# Mutating an antibody Fv against a VOC family protein

The target was a VOC family protein from Pseudomonadota, possibly a single domain of it. The site was largely helical, taking in a nonpolar patch and several acidic side chains.

Target sequence: MEFHQGRLIDHVHLRVRDLDASREFYQAVLGALGRRFTHEGEDFFASDELYVDAADRYESRVHLAFQAADHDAVERFYEAGLAHGGRDNGVPGERNYHPGYYACFLLDPDGNNIEAVYHGPTKRSADEIVVEG

Starting Fv: VH: EVQLQESGPSLVKPSQTLSLTCSVTGDLNLFYARSWIRKFPGNKLEYMGYIDAFGKTYYHPSLKSRISITRDTSKNQYYLQLNSVTTEDTATYYCARGNMKYWGQGTSVTVSS VL: DIVLTQSPATLSVTPGDSVSLSCRASQSVRAVLHWYQQKSHESPRLLIKYASTLASGIPSRFSGSGSGTDFTLSINSVETEDFGMYFCQQLYSSTKTFGGGTKLEIK

Computed backbone of the complex, before any changes:
Amino acid sequence: MEFHQGRLIDHVHLRVRDLDASREFYQAVLGALGRRFTHEGEDFFASDELYVDAADRYESRVHLAFQAADHDAVERFYEAGLAHGGRDNGVPGERNYHPGYYACFLLDPDGNNIEAVYHGPTKRSADEIVVEG
Amino acid sequence: EVQLQESGPSLVKPSQTLSLTCSVTGDLNLFYARSWIRKFPGNKLEYMGYIDAFGKTYYHPSLKSRISITRDTSKNQYYLQLNSVTTEDTATYYCARGNMKYWGQGTSVTVSS
Amino acid sequence: DIVLTQSPATLSVTPGDSVSLSCRASQSVRAVLHWYQQKSHESPRLLIKYASTLASGIPSRFSGSGSGTDFTLSINSVETEDFGMYFCQQLYSSTKTFGGGTKLEIK
């Protein structure tokens, strides 16, 4: 039988202690997934649903998972993060969540738990929401 | 298929600079780091350093005063430069992809007068 | 600086024997350790990644275990093509240190 996952979250806003450290980390790990920042400036960076800027009142503490296209992408994500300010929180490997679940975990510069996951072969029924102005 | 191939001189005189090239074919993914490793006589392996997709380098502390790793992404090549060589730098030199799955064939370099 | 100590330095066996090779780290490398085989005049071949994951194309008679500081590579029923050098490598720190190697040779 097939499992369906919808998209509920419109966007995520991370508030970080050191924006330059986070920029280096996220540029590397998202680049390993074939993703680039969609917008950035001196005071922020963003990639699709993810927006990151410097903390002013609080720092975010979260677990986020990013989709990877295959095993190699999960491994590239892990190695890139280790080289760019991340810390190991789970080497690339199979997980018992469902058959074919292959993932790694890193702590970002702030200590957020950042995952890359490949679910095995999947189908995507819709790619994006198009907003017209 | 991914292939890595080392090229450069097989004989270098002491005090000179060793320069090697790693040519990559079949791998258009630029998000891997590229590593240099050498094997000494006696079967000891030494990780020398890397350059990653963003140009960040790491050099082993014992080499950091003498080593340079660079790249030309348009040619899909990366380069090792080791200055002021001695006979102790005689080794087989390998390039490898950052996940260590793909290695070149190795190139033997002798440092002698 | 993380030192990897492999033992034994040489292991003499008959094809069909099962063997275990040891790699010990001077400090924890968690599970970020790879194992390689290198035969004469060949490049190293990745056998085991991340302590226990079998690399693509590697026979199932190879397996890895351990975490932290103590790691083991096991070969169940050694075949004639398995003779050669075996190395561990930690990738937990930037130094990415190799062990000194274990030579697996025919008895």

All structures and binding changes here were computed by a model, and none was measured. Antibody residues carry HC (heavy chain) or LC (light chain), unlabelled residues are the target's, and numbering runs sequentially along each chain.

At the start, HC CDR-H1 lay against G31, A32 and R76, while CDR-H2 reached E24, Q27, A28, A83 and H84. The LC covered Y78, V91 and P92 and made polar contacts with E75, E79 and D88.

## Round 1: HC L28A and LC R30N

Per the model, HC L28A with LC R30N probably enhanced recognition of the target. LC position 30 traded its salt bridge with D88 for a hydrogen bond and packing, so a positive charge seemed dispensable there. HC position 28 made no steady contact either way, and HC F31 lost touch with A32. Neither mutation could be credited alone, and both were carried forward.

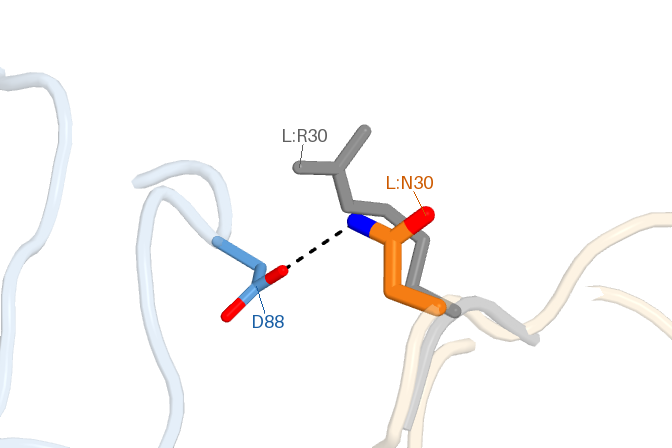
LC R30N beside D88, with the old side chain in gray, the new one in orange and the target in blue. The close-ups each come from a single predicted structure, whose polar contacts are dashed; only those that persist from model to model count as bonds in the text.

## Round 2: HC F31N and LC V32W

The HC F31N, LC V32W variant was predicted to engage the target far less strongly than the current lead. HC F31 had rested on G31 and LC V32 on Y78, but the model could not place the variant reliably. Losing a ring or crowding in a tryptophan might have been responsible.

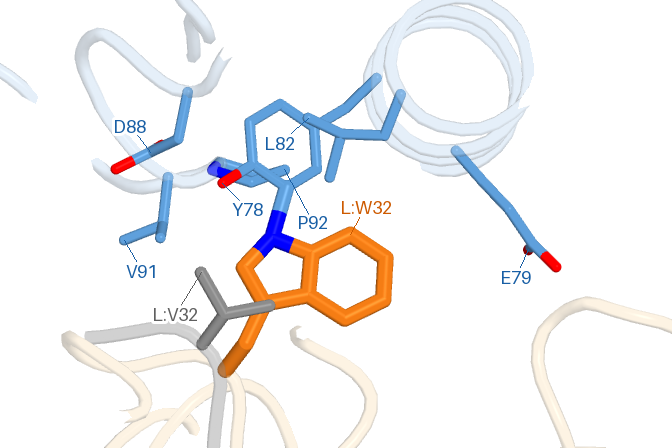
LC V32W with Y78, E79, L82, D88, V91 and P92.

## Round 3: HC Y32W

With HC Y32W, predicted binding went up sharply. Tyrosine had lain against R76 alone, whereas tryptophan spanned R76 and D72, and HC N99 in CDR-H3 gained hydrogen bonds to D72 and E75. Broad aromatic rings pair well with arginine, and this one may also have helped position CDR-H3. The variant became the current lead.

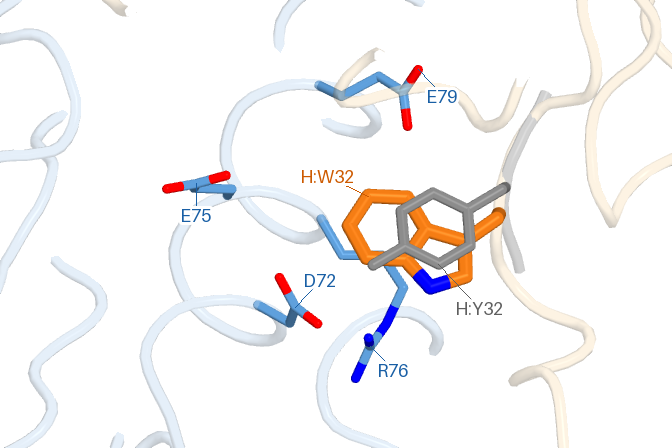
HC Y32W with D72, E75, R76 and E79.

## Round 4: HC D52E and LC N30L

The binder with HC D52E and LC N30L was a much weaker predicted hit than the current lead. The longer glutamate still hydrogen-bonded to H84 and added packing, while leucine touched D88 but could not bond to it. HC N29 lost R76, HC F54 lost A28, and HC K56 lost its bond to the A83 backbone. New contacts, from HC F31 to G34 and LC K96 to E79, apparently did not compensate.

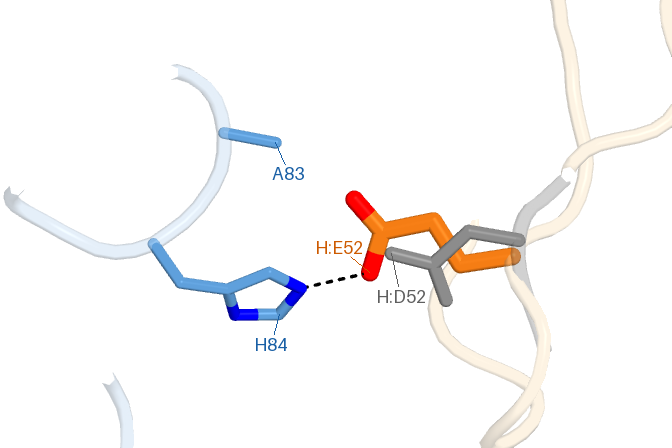
HC D52E with A83 and H84.

## Round 5: HC G55D

Engineering in HC G55D left the Fv an essentially unchanged partner in the prediction. Neither glycine nor aspartate at this CDR-H2 position made steady contact with the target, which probably explained the tolerance. The mutation was not kept.

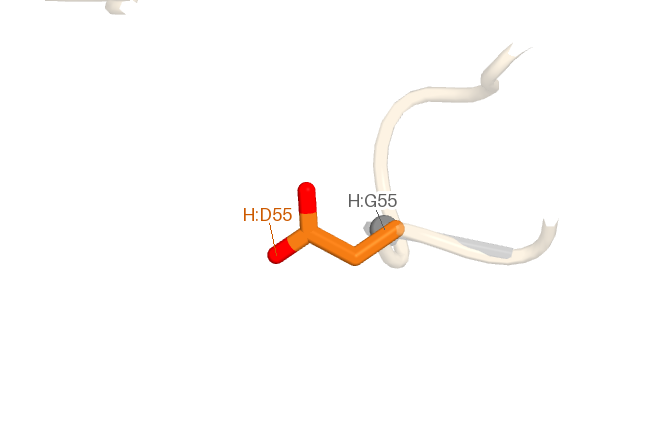
HC G55D, with no target residue close enough to draw.

## Round 6: LC A31V

The LC A31V variant was a far worse predicted binder than the current lead. Valine touched V91 just as alanine had, but LC N30 lost its bond to D88, and both LC V32 and LC Y50 came off Y78. The branched side chain probably pushed its neighbours away from the target.

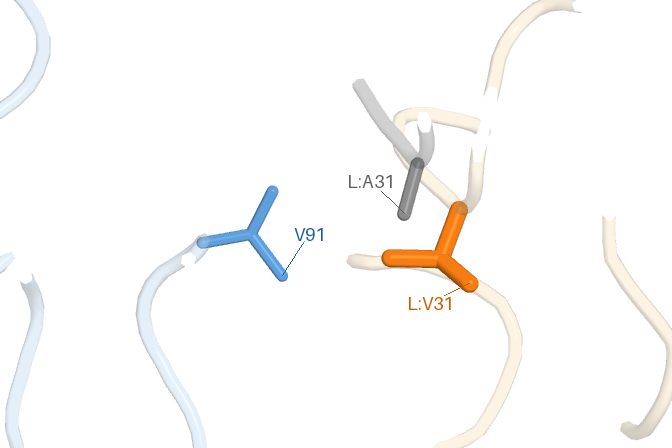
LC A31V beside V91.

## Round 7: HC W32Y and LC A55E

Per the model, HC W32Y with LC A55E probably impaired recognition severely. The restored tyrosine kept R76 but lost D72, and HC N99 lost both hydrogen bonds, mirroring round 3. LC position 55 had no steady contact before or after, so the reversion was the likelier cause.

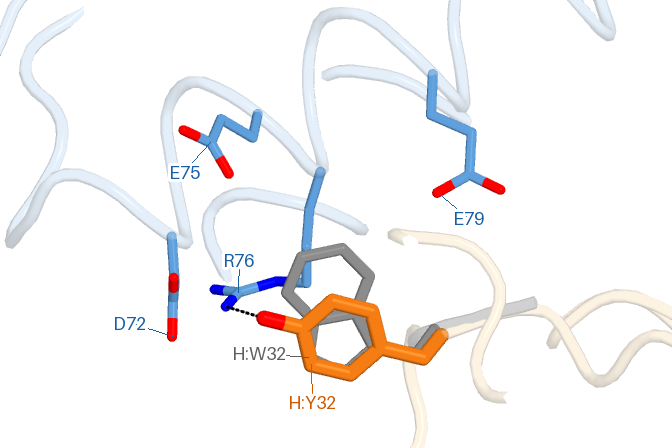
HC W32Y with D72, E75, R76 and E79.

## Round 8: HC F31W and LC V32N

The HC F31W, LC V32N variant engaged the target less strongly than the current lead in the model. Phenylalanine had covered G31 and A32 in this comparison, while tryptophan touched only G31 and bonded to its backbone. Asparagine replaced valine's packing on Y78 with a hydrogen bond. The new polar contacts seemingly did not repay the lost nonpolar ones.

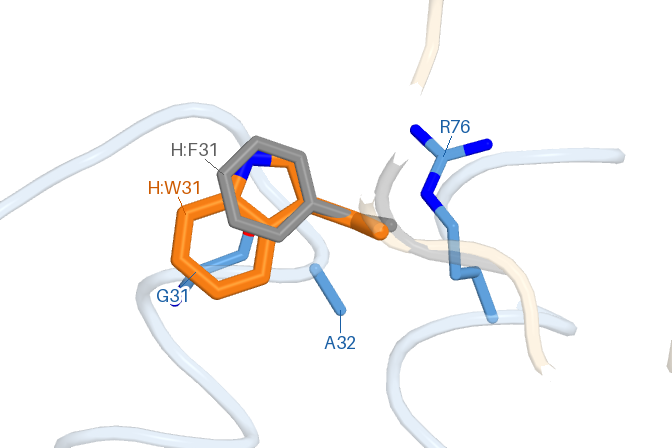
HC F31W with G31, A32 and R76.

## Round 9: HC N99I

With HC N99I, predicted binding went down. Asparagine had hydrogen-bonded to D72 and E75, but isoleucine only grazed E75 and E79, and the HC R97 salt bridge with D72 also disappeared. A hydrocarbon side chain offers carboxylates no donor, which probably made it a poor match here.

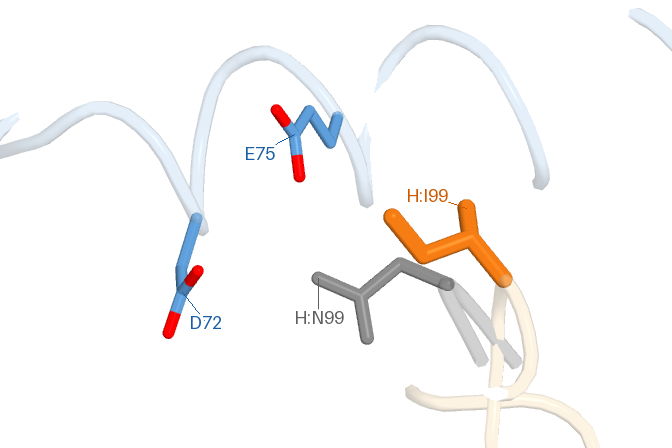
HC N99I with D72 and E75.

## Round 10: HC L30E and LC Y92L

The binder with HC L30E and LC Y92L was a stronger predicted hit than the current lead. HC position 30 went from no steady contact to brushing R36, an opposite charge. LC position 92, in CDR-L3, kept its light touch on D88 and added one on L82. Such faint contacts did not clearly explain the gain, but the pair was carried forward.

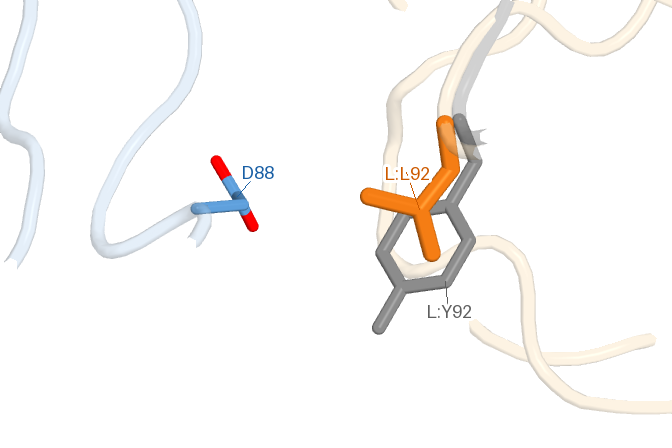
LC Y92L beside D88.

## Round 11: HC W32H and LC K49L

Introducing HC W32H and LC K49L made the Fv a looser predicted partner. Histidine kept tryptophan's packing on D72 and R76 and added a bond to D72. Leucine, at an LC framework position, gave up lysine's salt bridge with E75 and merely skimmed E75 and Y102. HC N99 and LC Y50 also lost E75. Although HC K101 picked up a salt bridge there and LC N30 packed against D88, the disruption around E75 may have outweighed them.

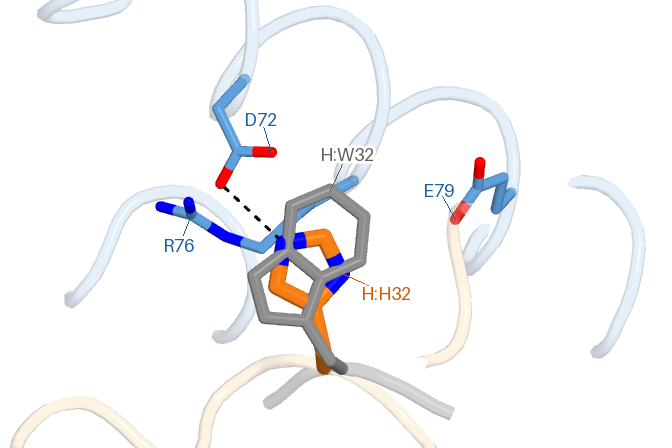
HC W32H with D72, R76 and E79.

## Round 12: HC N29S and LC Y50M

The HC N29S, LC Y50M variant was a worse predicted binder than the current lead. Serine hydrogen-bonded to R76, where asparagine had packed. Methionine retained Y78, V91 and P92 but lost tyrosine's contact with E75, so it may have filled the patch less completely.

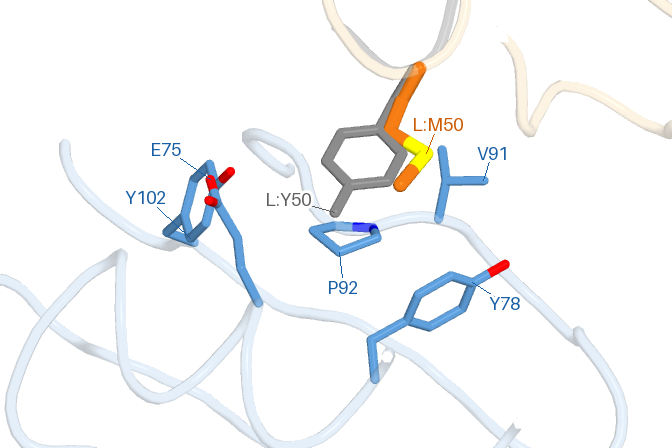
LC Y50M with E75, Y78, V91, P92 and Y102.

## Round 13: LC L92D

Per the model, LC L92D probably impaired recognition. Aspartate lost leucine's slight contact with L82 and stayed near D88, while LC N30 lost its hydrogen bond to D88. Repulsion between the two carboxylates was a plausible cause.

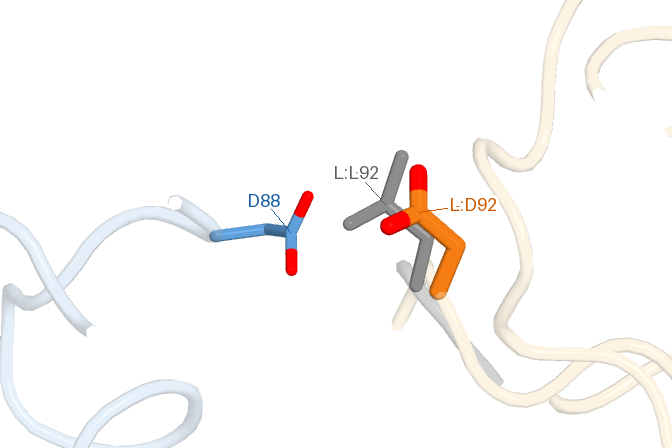
LC L92D beside D88.

## Round 14: LC Y50V and LC L92N

The LC Y50V, LC L92N variant was predicted to engage the target far less strongly than the current lead. Valine held only P92, dropping E75, Y78 and V91, and asparagine lost leucine's light contacts. LC N30, LC A31 and LC V32 all lost their partners too, suggesting that CDR-L1 had lifted away. New bonds from HC N29 to R76 and LC K49 to H71, plus HC K56 packing against A83, did not rescue it.

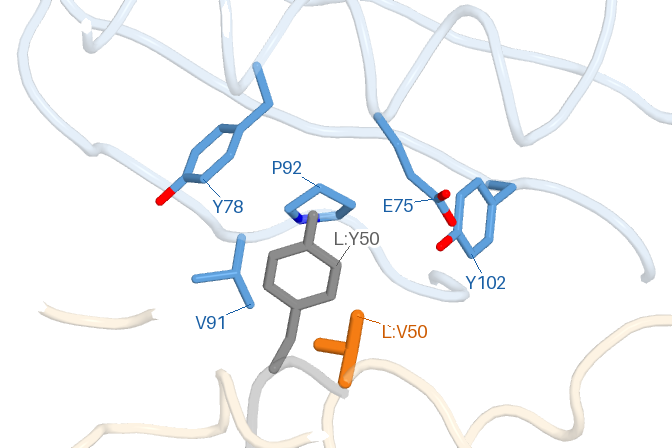
LC Y50V with E75, Y78, V91, P92 and Y102.

## Round 15: HC W32Y and LC V32I

With HC W32Y and LC V32I, predicted binding fell steeply. Tyrosine hydrogen-bonded to D72 and R76 but no longer packed against D72. HC N99 again lost both bonds, and HC F54 left H84. Isoleucine kept Y78 and reached D88, though its own effect could not be separated from the reversion.

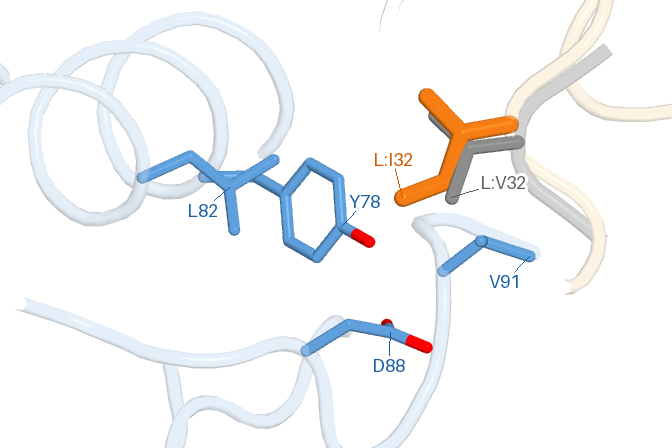
LC V32I with Y78, L82, D88 and V91.

## Round 16: HC W32Y and LC V32A

The binder with HC W32Y and LC V32A was a weaker predicted hit than the current lead. Tyrosine bonded to R76 and packed against it, but its D72 contact and both HC N99 bonds were gone. Alanine only brushed Y78 and V91, while LC Y50 gained a bond to E79 and LC L92 settled against D88. The drop was milder than with isoleucine, hinting that LC position 32 tolerated shrinking better than growing.

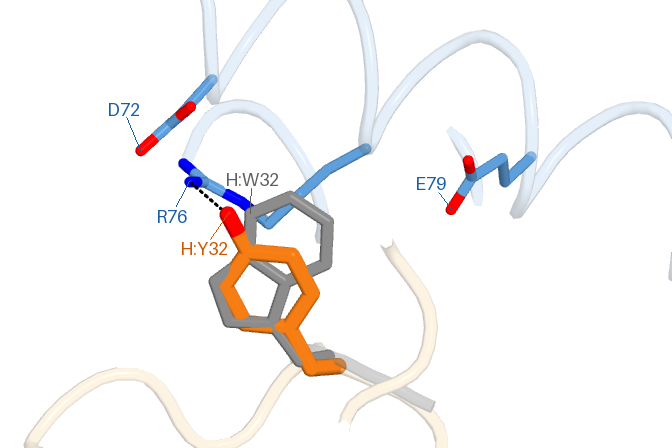
HC W32Y with D72, R76 and E79.

## What this target wants

The best design was the round 10 lead, carrying HC L28A, HC L30E, HC Y32W, LC R30N and LC Y92L. Its predicted binding was far better than that of the starting Fv, and its interface was modelled with confidence.

Final Fv: VH: EVQLQESGPSLVKPSQTLSLTCSVTGDANEFWARSWIRKFPGNKLEYMGYIDAFGKTYYHPSLKSRISITRDTSKNQYYLQLNSVTTEDTATYYCARGNMKYWGQGTSVTVSS VL: DIVLTQSPATLSVTPGDSVSLSCRASQSVNAVLHWYQQKSHESPRLLIKYASTLASGIPSRFSGSGSGTDFTLSINSVETEDFGMYFCQQLLSSTKTFGGGTKLEIK

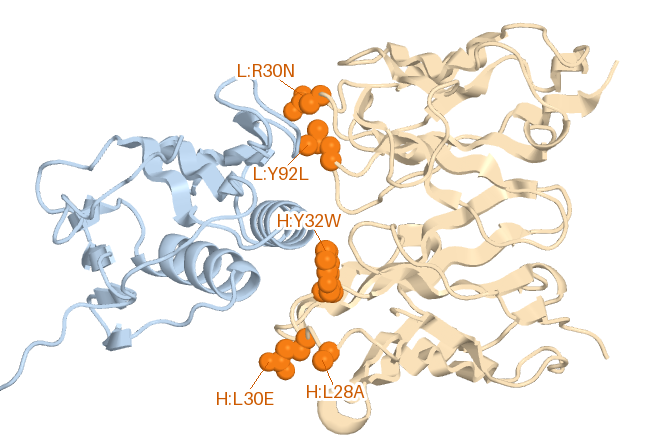
The final complex, with the target in pale blue, the Fv in pale orange and side chains that differ from the start as orange spheres.

The predictions most clearly favored tryptophan at HC 32, across D72 and R76, with a hydrogen-bond donor at HC 99 for D72 and E75. The salt bridges from HC R97 to D72 and LC K49 to E75 completed that cluster.

On the nonpolar patch, they favored a small alanine at LC 31 against V91. Evidence from paired mutations also pointed to tyrosine at LC 50 over Y78, V91 and P92, valine at LC 32, and asparagine at LC 30 for D88. Elsewhere, the best design kept HC F31 on G31 and HC N29 on R76. HC D52, HC F54 and HC K56 surrounded H84, though the last two were never varied.

The predictions argued against extra bulk at LC 31, an acid at LC 92, a hydrophobe at HC 99 and a smaller ring at HC 32. New hydrogen bonds often failed to offset the loss of neighbouring contacts.